Client: My target is an ISKra4 family transposase from the Terrabacteria group, possibly just one domain of it. The site mixes arginine and lysine with aromatic rings and small alanines. How does a 70-residue minibinder accommodate those charges while covering the nonpolar surface between them?

Target sequence: MGCAKQMVWLSGLLPFEQCAEVFERIGGRLIPASSIWRQTQQYGERLQAWVEHERAQVKPERVQVGDAAHDHHQRKGVSIDGGMVNIRGEGWKEIKAGAVFDVEIHLERDPRTGELSDYAHGVNITYTAVLGTVTEFAPALWALAVAHDVPSAAESSVTADGAEWIWALAPDYFPDSVQIVDWYHATQHLAQAAHALCPDDDARAHTWYRQRLDDLFAGLIDRITRPLDQAGLTDQSRYFHVHQRRMQYHEFRENGYPIGSGTIESGIKQFKARLSAAGMRWSRPGAHRMLILRGAVLGHDFDRLWRLAA

Starting binder: SIEEFVLTLTENEFMDPYMEGKNILEDILYSMIKNGADQDLIDDMVWIMFLHNHQHEELRKIKKEEKAKQ

Predicted complex (target, then binder):
Amino acid sequence: MGCAKQMVWLSGLLPFEQCAEVFERIGGRLIPASSIWRQTQQYGERLQAWVEHERAQVKPERVQVGDAAHDHHQRKGVSIDGGMVNIRGEGWKEIKAGAVFDVEIHLERDPRTGELSDYAHGVNITYTAVLGTVTEFAPALWALAVAHDVPSAAESSVTADGAEWIWALAPDYFPDSVQIVDWYHATQHLAQAAHALCPDDDARAHTWYRQRLDDLFAGLIDRITRPLDQAGLTDQSRYFHVHQRRMQYHEFRENGYPIGSGTIESGIKQFKARLSAAGMRWSRPGAHRMLILRGAVLGHDFDRLWRLAA
Amino acid sequence: SIEEFVLTLTENEFMDPYMEGKNILEDILYSMIKNGADQDLIDDMVWIMFLHNHQHEELRKIKKEEKAKQ
């Protein structure tokens, strides 16, 4: 087993200088960060070619892989988020990231009432991301979803912010999935609406925000849109009108769908942080390679892909 | 090193203070949710995140208008 494999694997987890420190402290080996970087670029080029080849074999309109009786009793989730990476010579550019996960229902005690309630938790999280457009991202997300049996799952959900491009692709790729606007994105929009309604009175805006959070959770969206419409705040109310069927949070939680647990959201953020830490700037090819490498490492697919691309 | 290959030594800022603040607030929010913090605190954290984003959007509009006038 070559040292190159360990170098490349670790670089998907840690910045290159930290990788060098690990090799010295634990492995007793002096390997320069530049050598680790070089191995990562060489292998990453081959890995990228292989992964893109695999993605091209998965068609968006028909599921050919995983149609067999995989685990039809599992509940699956898909989450979509955006991020920014700084590309040398181009500035800040958007990456599109997705996570696919299993949903487990855990009994948790409400500390105020003492009652046990079922809560949906995401586990076995895998990731994909693309530096580019939705046309490039959608096949990558679909390939990941197929590899993890999302199309054949008994129950599935898609959670994301309110971006129209996400909800345009969801019916095509995930027609049987429940569509959920992430609770915390919706509550940020509620806060924005509260400020728009009371722009000169922060205390009144905050009070309105707090009162409408209960209505939002209950799915009583007209309690939010009516005051906004009456005040002529059509930009603010349109967000809630358009997404109201994706904002039935009490119903979603009772039916065991994740509406925002912090775990999936934190995981996507940590995935992106490998590329967007302070002071990081990337070549465009280096960013592409790292996105694929990090997805492989965090998704526990690195050993398989190393054997195929090595 | 990684700084030699992935970082550009430019005269521009390496990190936008707004983006750094946004990242910190998101980490705090997700940690609070994950660890079962009091719902009132989580709701107020979301309010603070809105205020931070709003300030940034107002500053961005001002800079865009000033640049268009030049």

Consultant: The starting binder lays its second helix along the target's Lys269 and its third across Ala191, Tyr209 and Arg210. Every structure and outcome here is a prediction, with no affinity measurement behind it. Each design is compared with the incumbent, the best binder so far.

Client: The binder's Asp43 touches the target's Tyr209, Arg210 and Leu213, while Asp44 hydrogen-bonds to His206 and forms a salt bridge with Arg210. Is Asp43→Leu/Asp44→Gln an improvement on the start?

Consultant: No, it is predicted to be a large step backward, with no reliable bound pose. Removing two negative charges beside an arginine is a plausible cause, though their shares cannot be separated. The start remains the incumbent.

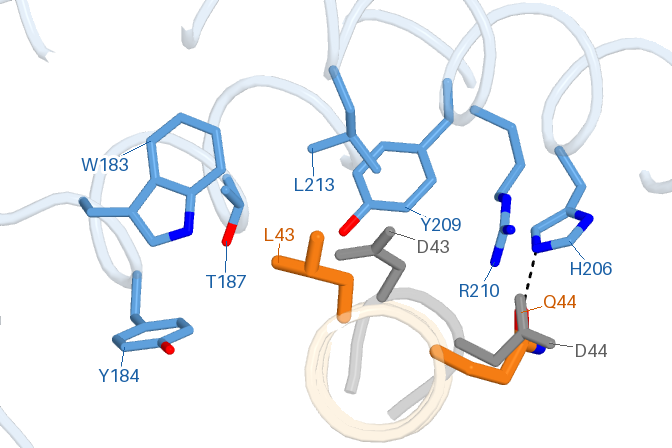
Asp43→Leu/Asp44→Gln near the target's His206, Tyr209 and Arg210, with old side chains gray, new ones orange and target residues blue. Dashes in these pictures mark polar contacts in a single prediction; the discussion ignores those that don't recur across predictions.

Client: The binder's Leu7 only grazes the target's Arg88 and Arg281, and Asp40 forms a salt bridge with Arg210. What do you predict for Leu7→Phe/Asp40→Ser?

Consultant: Probably stronger engagement, so this becomes the incumbent. Phe7 packs against both arginines, Ser40 hydrogen-bonds to Arg210, and the binder's Glu4 gains contact with the target's Ser283. A flat ring may suit arginine's planar end better than leucine does, but either substitution could contribute.

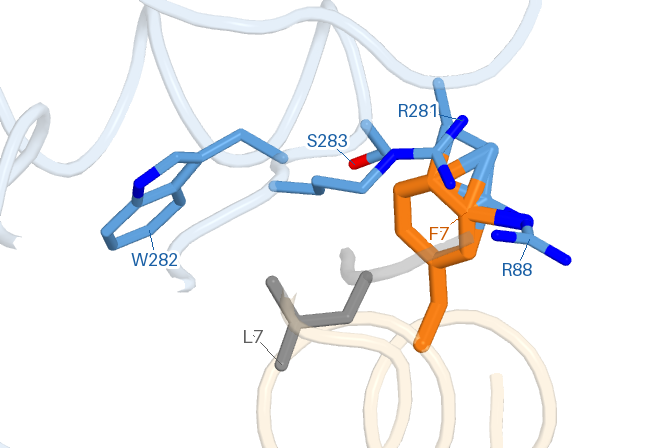
Leu7→Phe by the target's Arg88 and Arg281, with the old binder laid onto the new pose.

Client: In this incumbent, Asp43 also pairs with the target's Arg112, while the binder's Lys63 has no lasting partner. How does Asp43→Glu/Lys63→Arg alter recognition?

Consultant: Predicted recognition worsens, and the incumbent stays. Glu43 forms salt bridges with both Arg112 and Arg210, Arg63 remains unengaged, and the binder's Glu4 loses its hydrogen bond to the target's Ser283. These contacts do not clearly explain the decline.

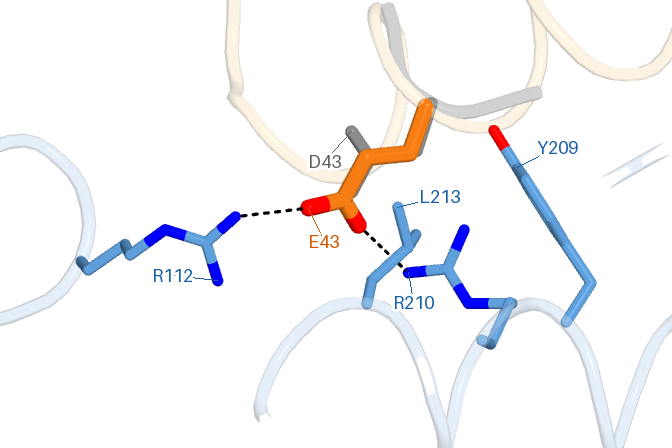
Asp43→Glu among the target's Arg112, Tyr209, Arg210 and Leu213.

Client: The binder's Phe7 rests on the target's Arg88 and Arg281, and Phe50 covers Ala191, Gln192 and His195. Does Phe7→Leu/Phe50→Trp leave binding unchanged?

Consultant: No, modelled binding goes down, so neither is kept. Leu7 retains only Arg88, and Trp50 finds no additional partners. The binder also loses Glu4's contacts with the target's Ser283 and His54's hydrogen bond to His195. The bulkier ring may disturb its neighbour, or the loss of Phe7 may be responsible.

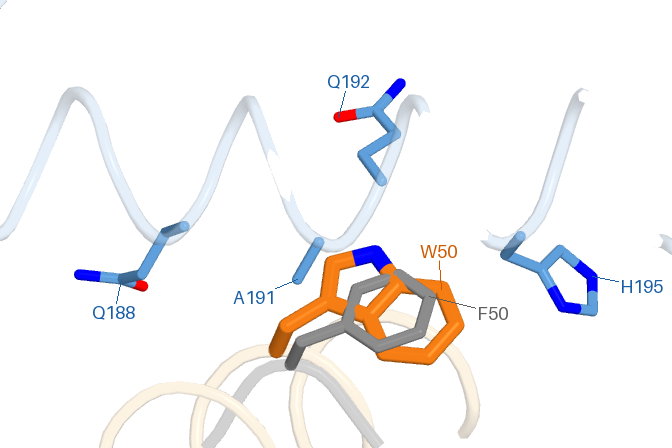
Phe50→Trp against the target's Ala191, Gln192 and His195.

Client: The binder's Asn12 has no regular contact, and Glu13 forms a salt bridge with the target's Arg281. True or false: Asn12→His/Glu13→Arg would outperform the incumbent.

Consultant: False, the two are predicted to be about level, and the incumbent stays. His12 and Arg13 merely brush the target's Ala278 and Gly279, respectively, while the binder's Thr8 picks up the target's Trp37. The Glu13 salt bridge seems dispensable, unless those small gains offset it.

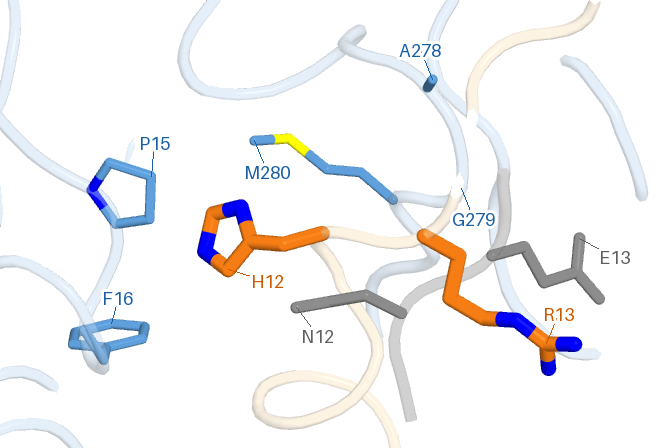
Asn12→His/Glu13→Arg near the target's Ala278 and Gly279, with the old binder laid onto the new pose.

Client: The binder's Phe5 lies against the target's Ala33, Ser34 and Trp37, and Phe50 against Ala191, Gln192 and His195. Is Phe5→Tyr/Phe50→Ile an improvement?

Consultant: No, the prediction is a step backward, and both are dropped. Tyr5 holds no consistent contact, Ile50 trades His195 for Gln188, and the binder's Phe7 loses the target's Arg281. Reduced aromatic packing in either region could account for it.

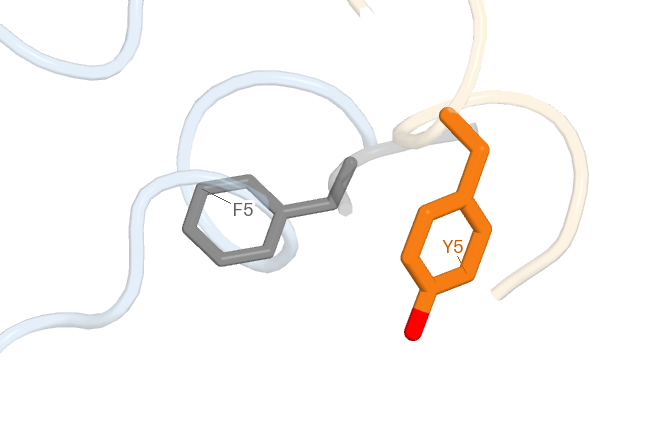
Phe5→Tyr, with the old binder laid onto the new pose and no target residue close enough to draw.

Client: The binder's Glu26 packs and pairs with the target's Lys269, and Lys34 leans on Thr263. What should I expect from Glu26→Tyr/Lys34→Ser?

Consultant: Probably much weaker engagement, leaving the incumbent in place. Tyr26 still lies against Lys269 but cannot form a salt bridge, and Ser34 hardly reaches Gly262 and Thr263. The binder's Asn23 loses its hydrogen bond to Lys269 too, and the first helix sheds contacts. Poorer polar pairing with that lysine is a likely contributor.

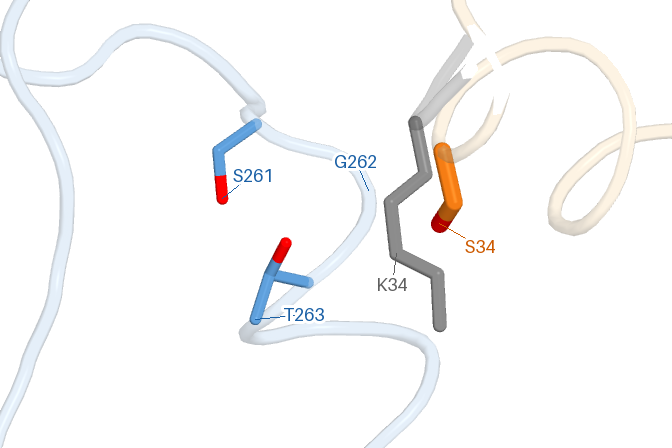
Lys34→Ser beside the target's Ser261, Gly262 and Thr263.

Client: The binder's Glu13 pairs with the target's Arg281, and Asp43 engages Arg112, Tyr209, Arg210 and Leu213. How does Glu13→Lys/Asp43→Ser alter recognition?

Consultant: Recognition is predicted to worsen, so the incumbent holds. Lys13 has no stable partner, Ser43 keeps only a backbone hydrogen bond with Tyr209, and the binder's Gln39 loses the target's Arg112. Since a design with a positive residue at 13 tied earlier, I suspect the missing acid at 43.

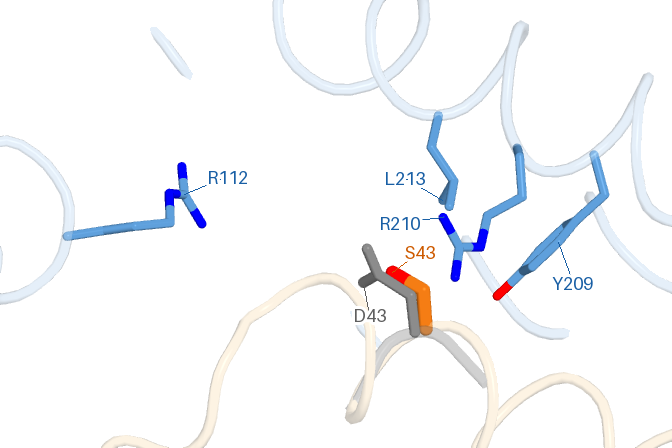
Asp43→Ser near the target's Arg112, Tyr209, Arg210 and Leu213.

Client: Take the binder's salt bridges from Glu13 to the target's Arg281 and from Glu26 to Lys269. Does Glu13→Lys/Glu26→Phe leave binding unchanged?

Consultant: No, predicted binding falls sharply, no convincing pose emerges, and the design is discarded. Both designs with a ring replacing Glu26 fare very poorly, suggesting that Lys269 prefers an acid there, although each carries a second substitution.

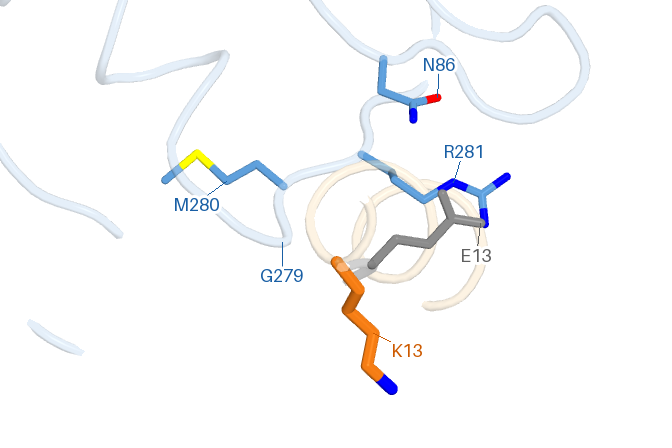
Glu13→Lys near the target's Asn86 and Arg281, with the variant laid onto the earlier design's pose.

Client: The binder's Phe7 still contacts the target's Arg88 and Arg281, and Asp43 sits among Arg112, Tyr209, Arg210 and Leu213. True or false: Phe7→Leu/Asp43→Glu would outperform the incumbent.

Consultant: False, it is expected to underperform and is not kept. Glu43 bridges Arg112 and Arg210, but Leu7 gives up Arg281. The binder's Glu4 also loses the target's Ser283, and Tyr30 loses Gly262. Both returns to leucine accompany a decline, which suggests that Phe7 is useful in this pose.

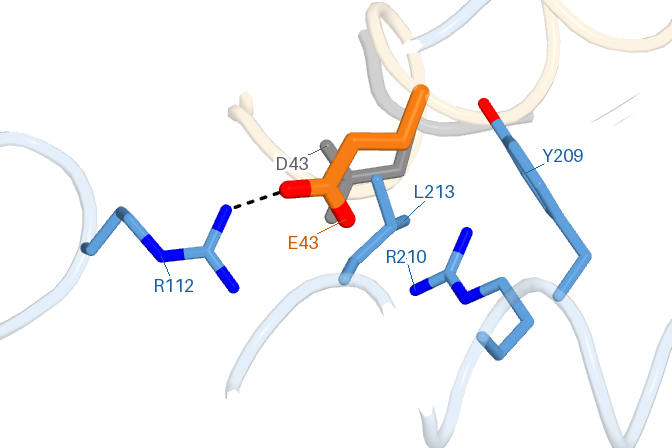
Asp43→Glu beside the target's Arg112, Arg210 and Leu213.

Client: The binder's Val46 sits on the target's Thr187 and Gln188, and Trp47 spans Ala191, Ala194, Ala205, His206 and Tyr209. Is Val46→Met/Trp47→Asp an improvement?

Consultant: No, it is a large predicted setback with no dependable pose, so the incumbent stays. Alanines leave room for a broad ring, whereas aspartate would cover little of them and bring a charge into nonpolar surroundings. That is the likelier cause, though Met46 may contribute.

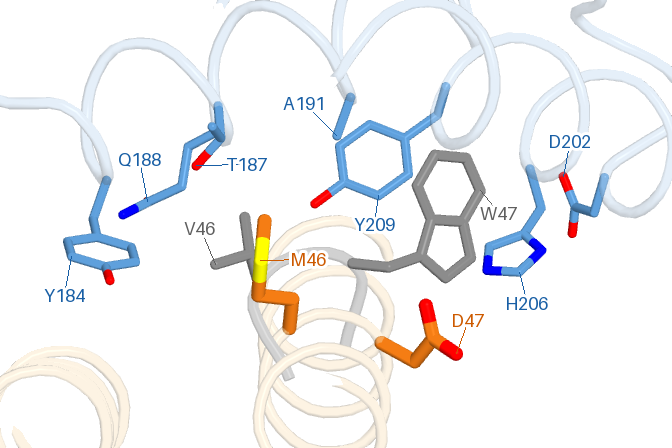
Val46→Met/Trp47→Asp near the target's Thr187, Ala191, His206 and Tyr209, with the variant laid onto the earlier design's pose.

Client: The binder's Pro17 makes no sustained target contact, and Asp43 has its partners Arg112, Tyr209, Arg210 and Leu213. What is the likely consequence of Pro17→Ala/Asp43→Glu?

Consultant: Probably stronger engagement, and both carry forward in a new incumbent. The pose shifts, with Glu43 pairing with Arg210 and Ala17 still off the interface. The binder's Asn12 now hydrogen-bonds to the target's Asn86, and Met15 and Asp16 engage Trp92, while Glu4 and Phe5 lose contacts. Glu43 appears in two poorer designs, so I infer that removing proline may let the second helix settle differently. Neither substitution is tested alone.

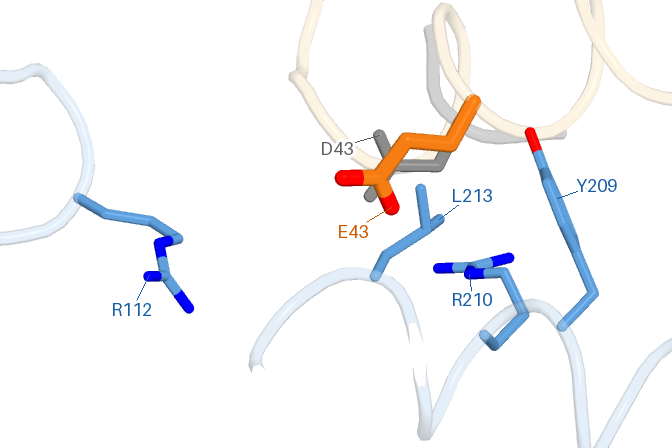
Asp43→Glu with the target's Arg112, Tyr209, Arg210 and Leu213.

Client: Now the binder's Asn12 bonds to the target's Asn86, and Trp47 still covers the three alanines, His206 and Tyr209. How does Asn12→Asp/Trp47→Tyr alter recognition?

Consultant: Predicted recognition is essentially unchanged, and the incumbent remains. Asp12 keeps Asn86 and adds a salt bridge with Arg281. Tyr47 retains Ala191, His206 and Tyr209 but misses Ala194 and Ala205. Either a smaller ring suffices or a gain and a loss cancel.

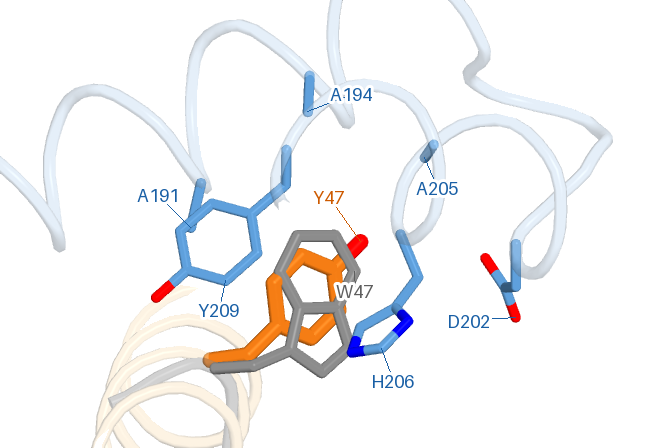
Trp47→Tyr among the target's Ala191, Ala194, Ala205, His206 and Tyr209.

Client: Neither Leu29 nor His56 of the binder touches the target consistently. Does Leu29→Phe/His56→Phe leave binding unchanged?

Consultant: No, computed binding goes up, making this the incumbent. Phe29 reaches the target's Tyr184, which also gains a hydrogen bond from the binder's Gln39 and packing from Val46. The binder's Tyr30 regains the target's Gly262. Closer enclosure of Tyr184 is the likely benefit. Phe56 stays clear of the target, though an indirect effect is possible.

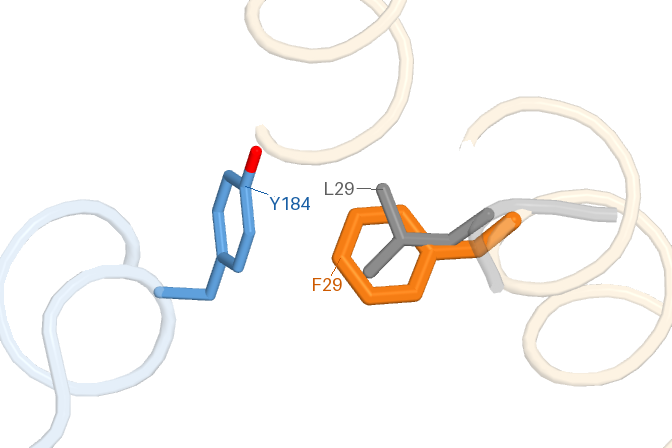
Leu29→Phe beside the target's Tyr184.

Client: The binder's Val46 now contacts the target's Tyr184, Thr187 and Gln188, and His54 packs and hydrogen-bonds with His195. True or false: Val46→Ser/His54→Asp would outperform the incumbent.

Consultant: False, it is predicted to fall far short and is set aside. Ser46 hydrogen-bonds to Thr187 but loses Tyr184 and Gln188, and Asp54 scarcely meets His195. One new hydrogen bond apparently cannot make up for what is lost at the two positions.

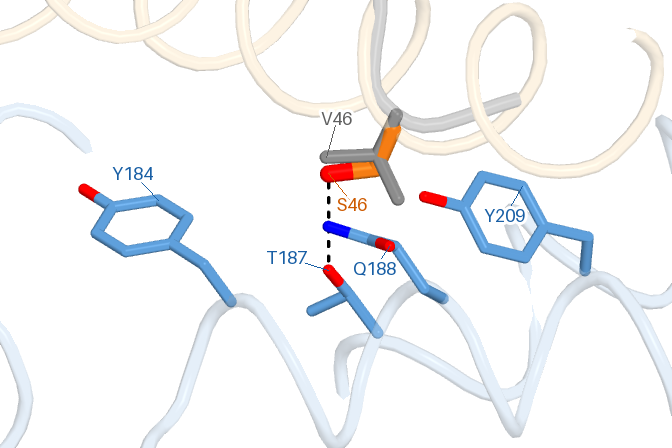
Val46→Ser near the target's Tyr184, Thr187 and Gln188.

Client: Which design is best overall, and what does this target want?

Consultant: The best carries Leu7→Phe/Pro17→Ala/Leu29→Phe/Asp40→Ser/Asp43→Glu/His56→Phe. It is predicted to bind far better than the start, with a confidently modelled interface.

Final binder: SIEEFVFTLTENEFMDAYMEGKNILEDIFYSMIKNGADQSLIEDMVWIMFLHNHQFEELRKIKKEEKAKQ

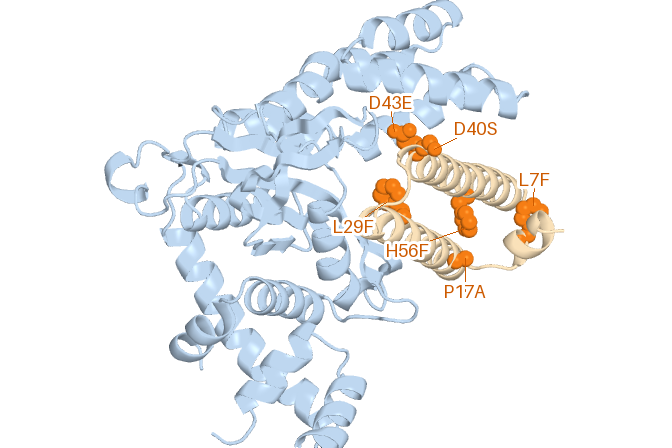
The final complex, with the target pale blue, the binder pale orange and side chains that differ from the start as orange spheres.

Consultant: The predictions favor an interface carried by the binder's second and third helices. Phe7, apparently useful earlier, has no steady contact in the final pose.

They favor acids facing the target's positive residues: Glu43 and Asp44 by Arg210, with Glu43 also reaching Arg112, and Glu26 and Asp27 by Lys269, where Asp27 supplies the final salt bridge. Between these, they favor nonpolar coverage: Phe29, Ile33 and Val46 around the target's Tyr184, a broad ring at 47 over the alanines and Tyr209, and Phe50 with His54 against His195. The binder's Tyr30 covers the target's Glu265, Ser266 and Lys269, while Met15, Asp16 and Met19 meet Trp92, an arrangement modelled with alanine replacing proline at 17.

Since every design changes two positions, individual preferences remain inferences. The predictions argue against removing the acids at 43 and 44, putting a ring at 26, swapping Phe50 for tryptophan or isoleucine, and placing small polar or charged residues at 46, 47 or 54.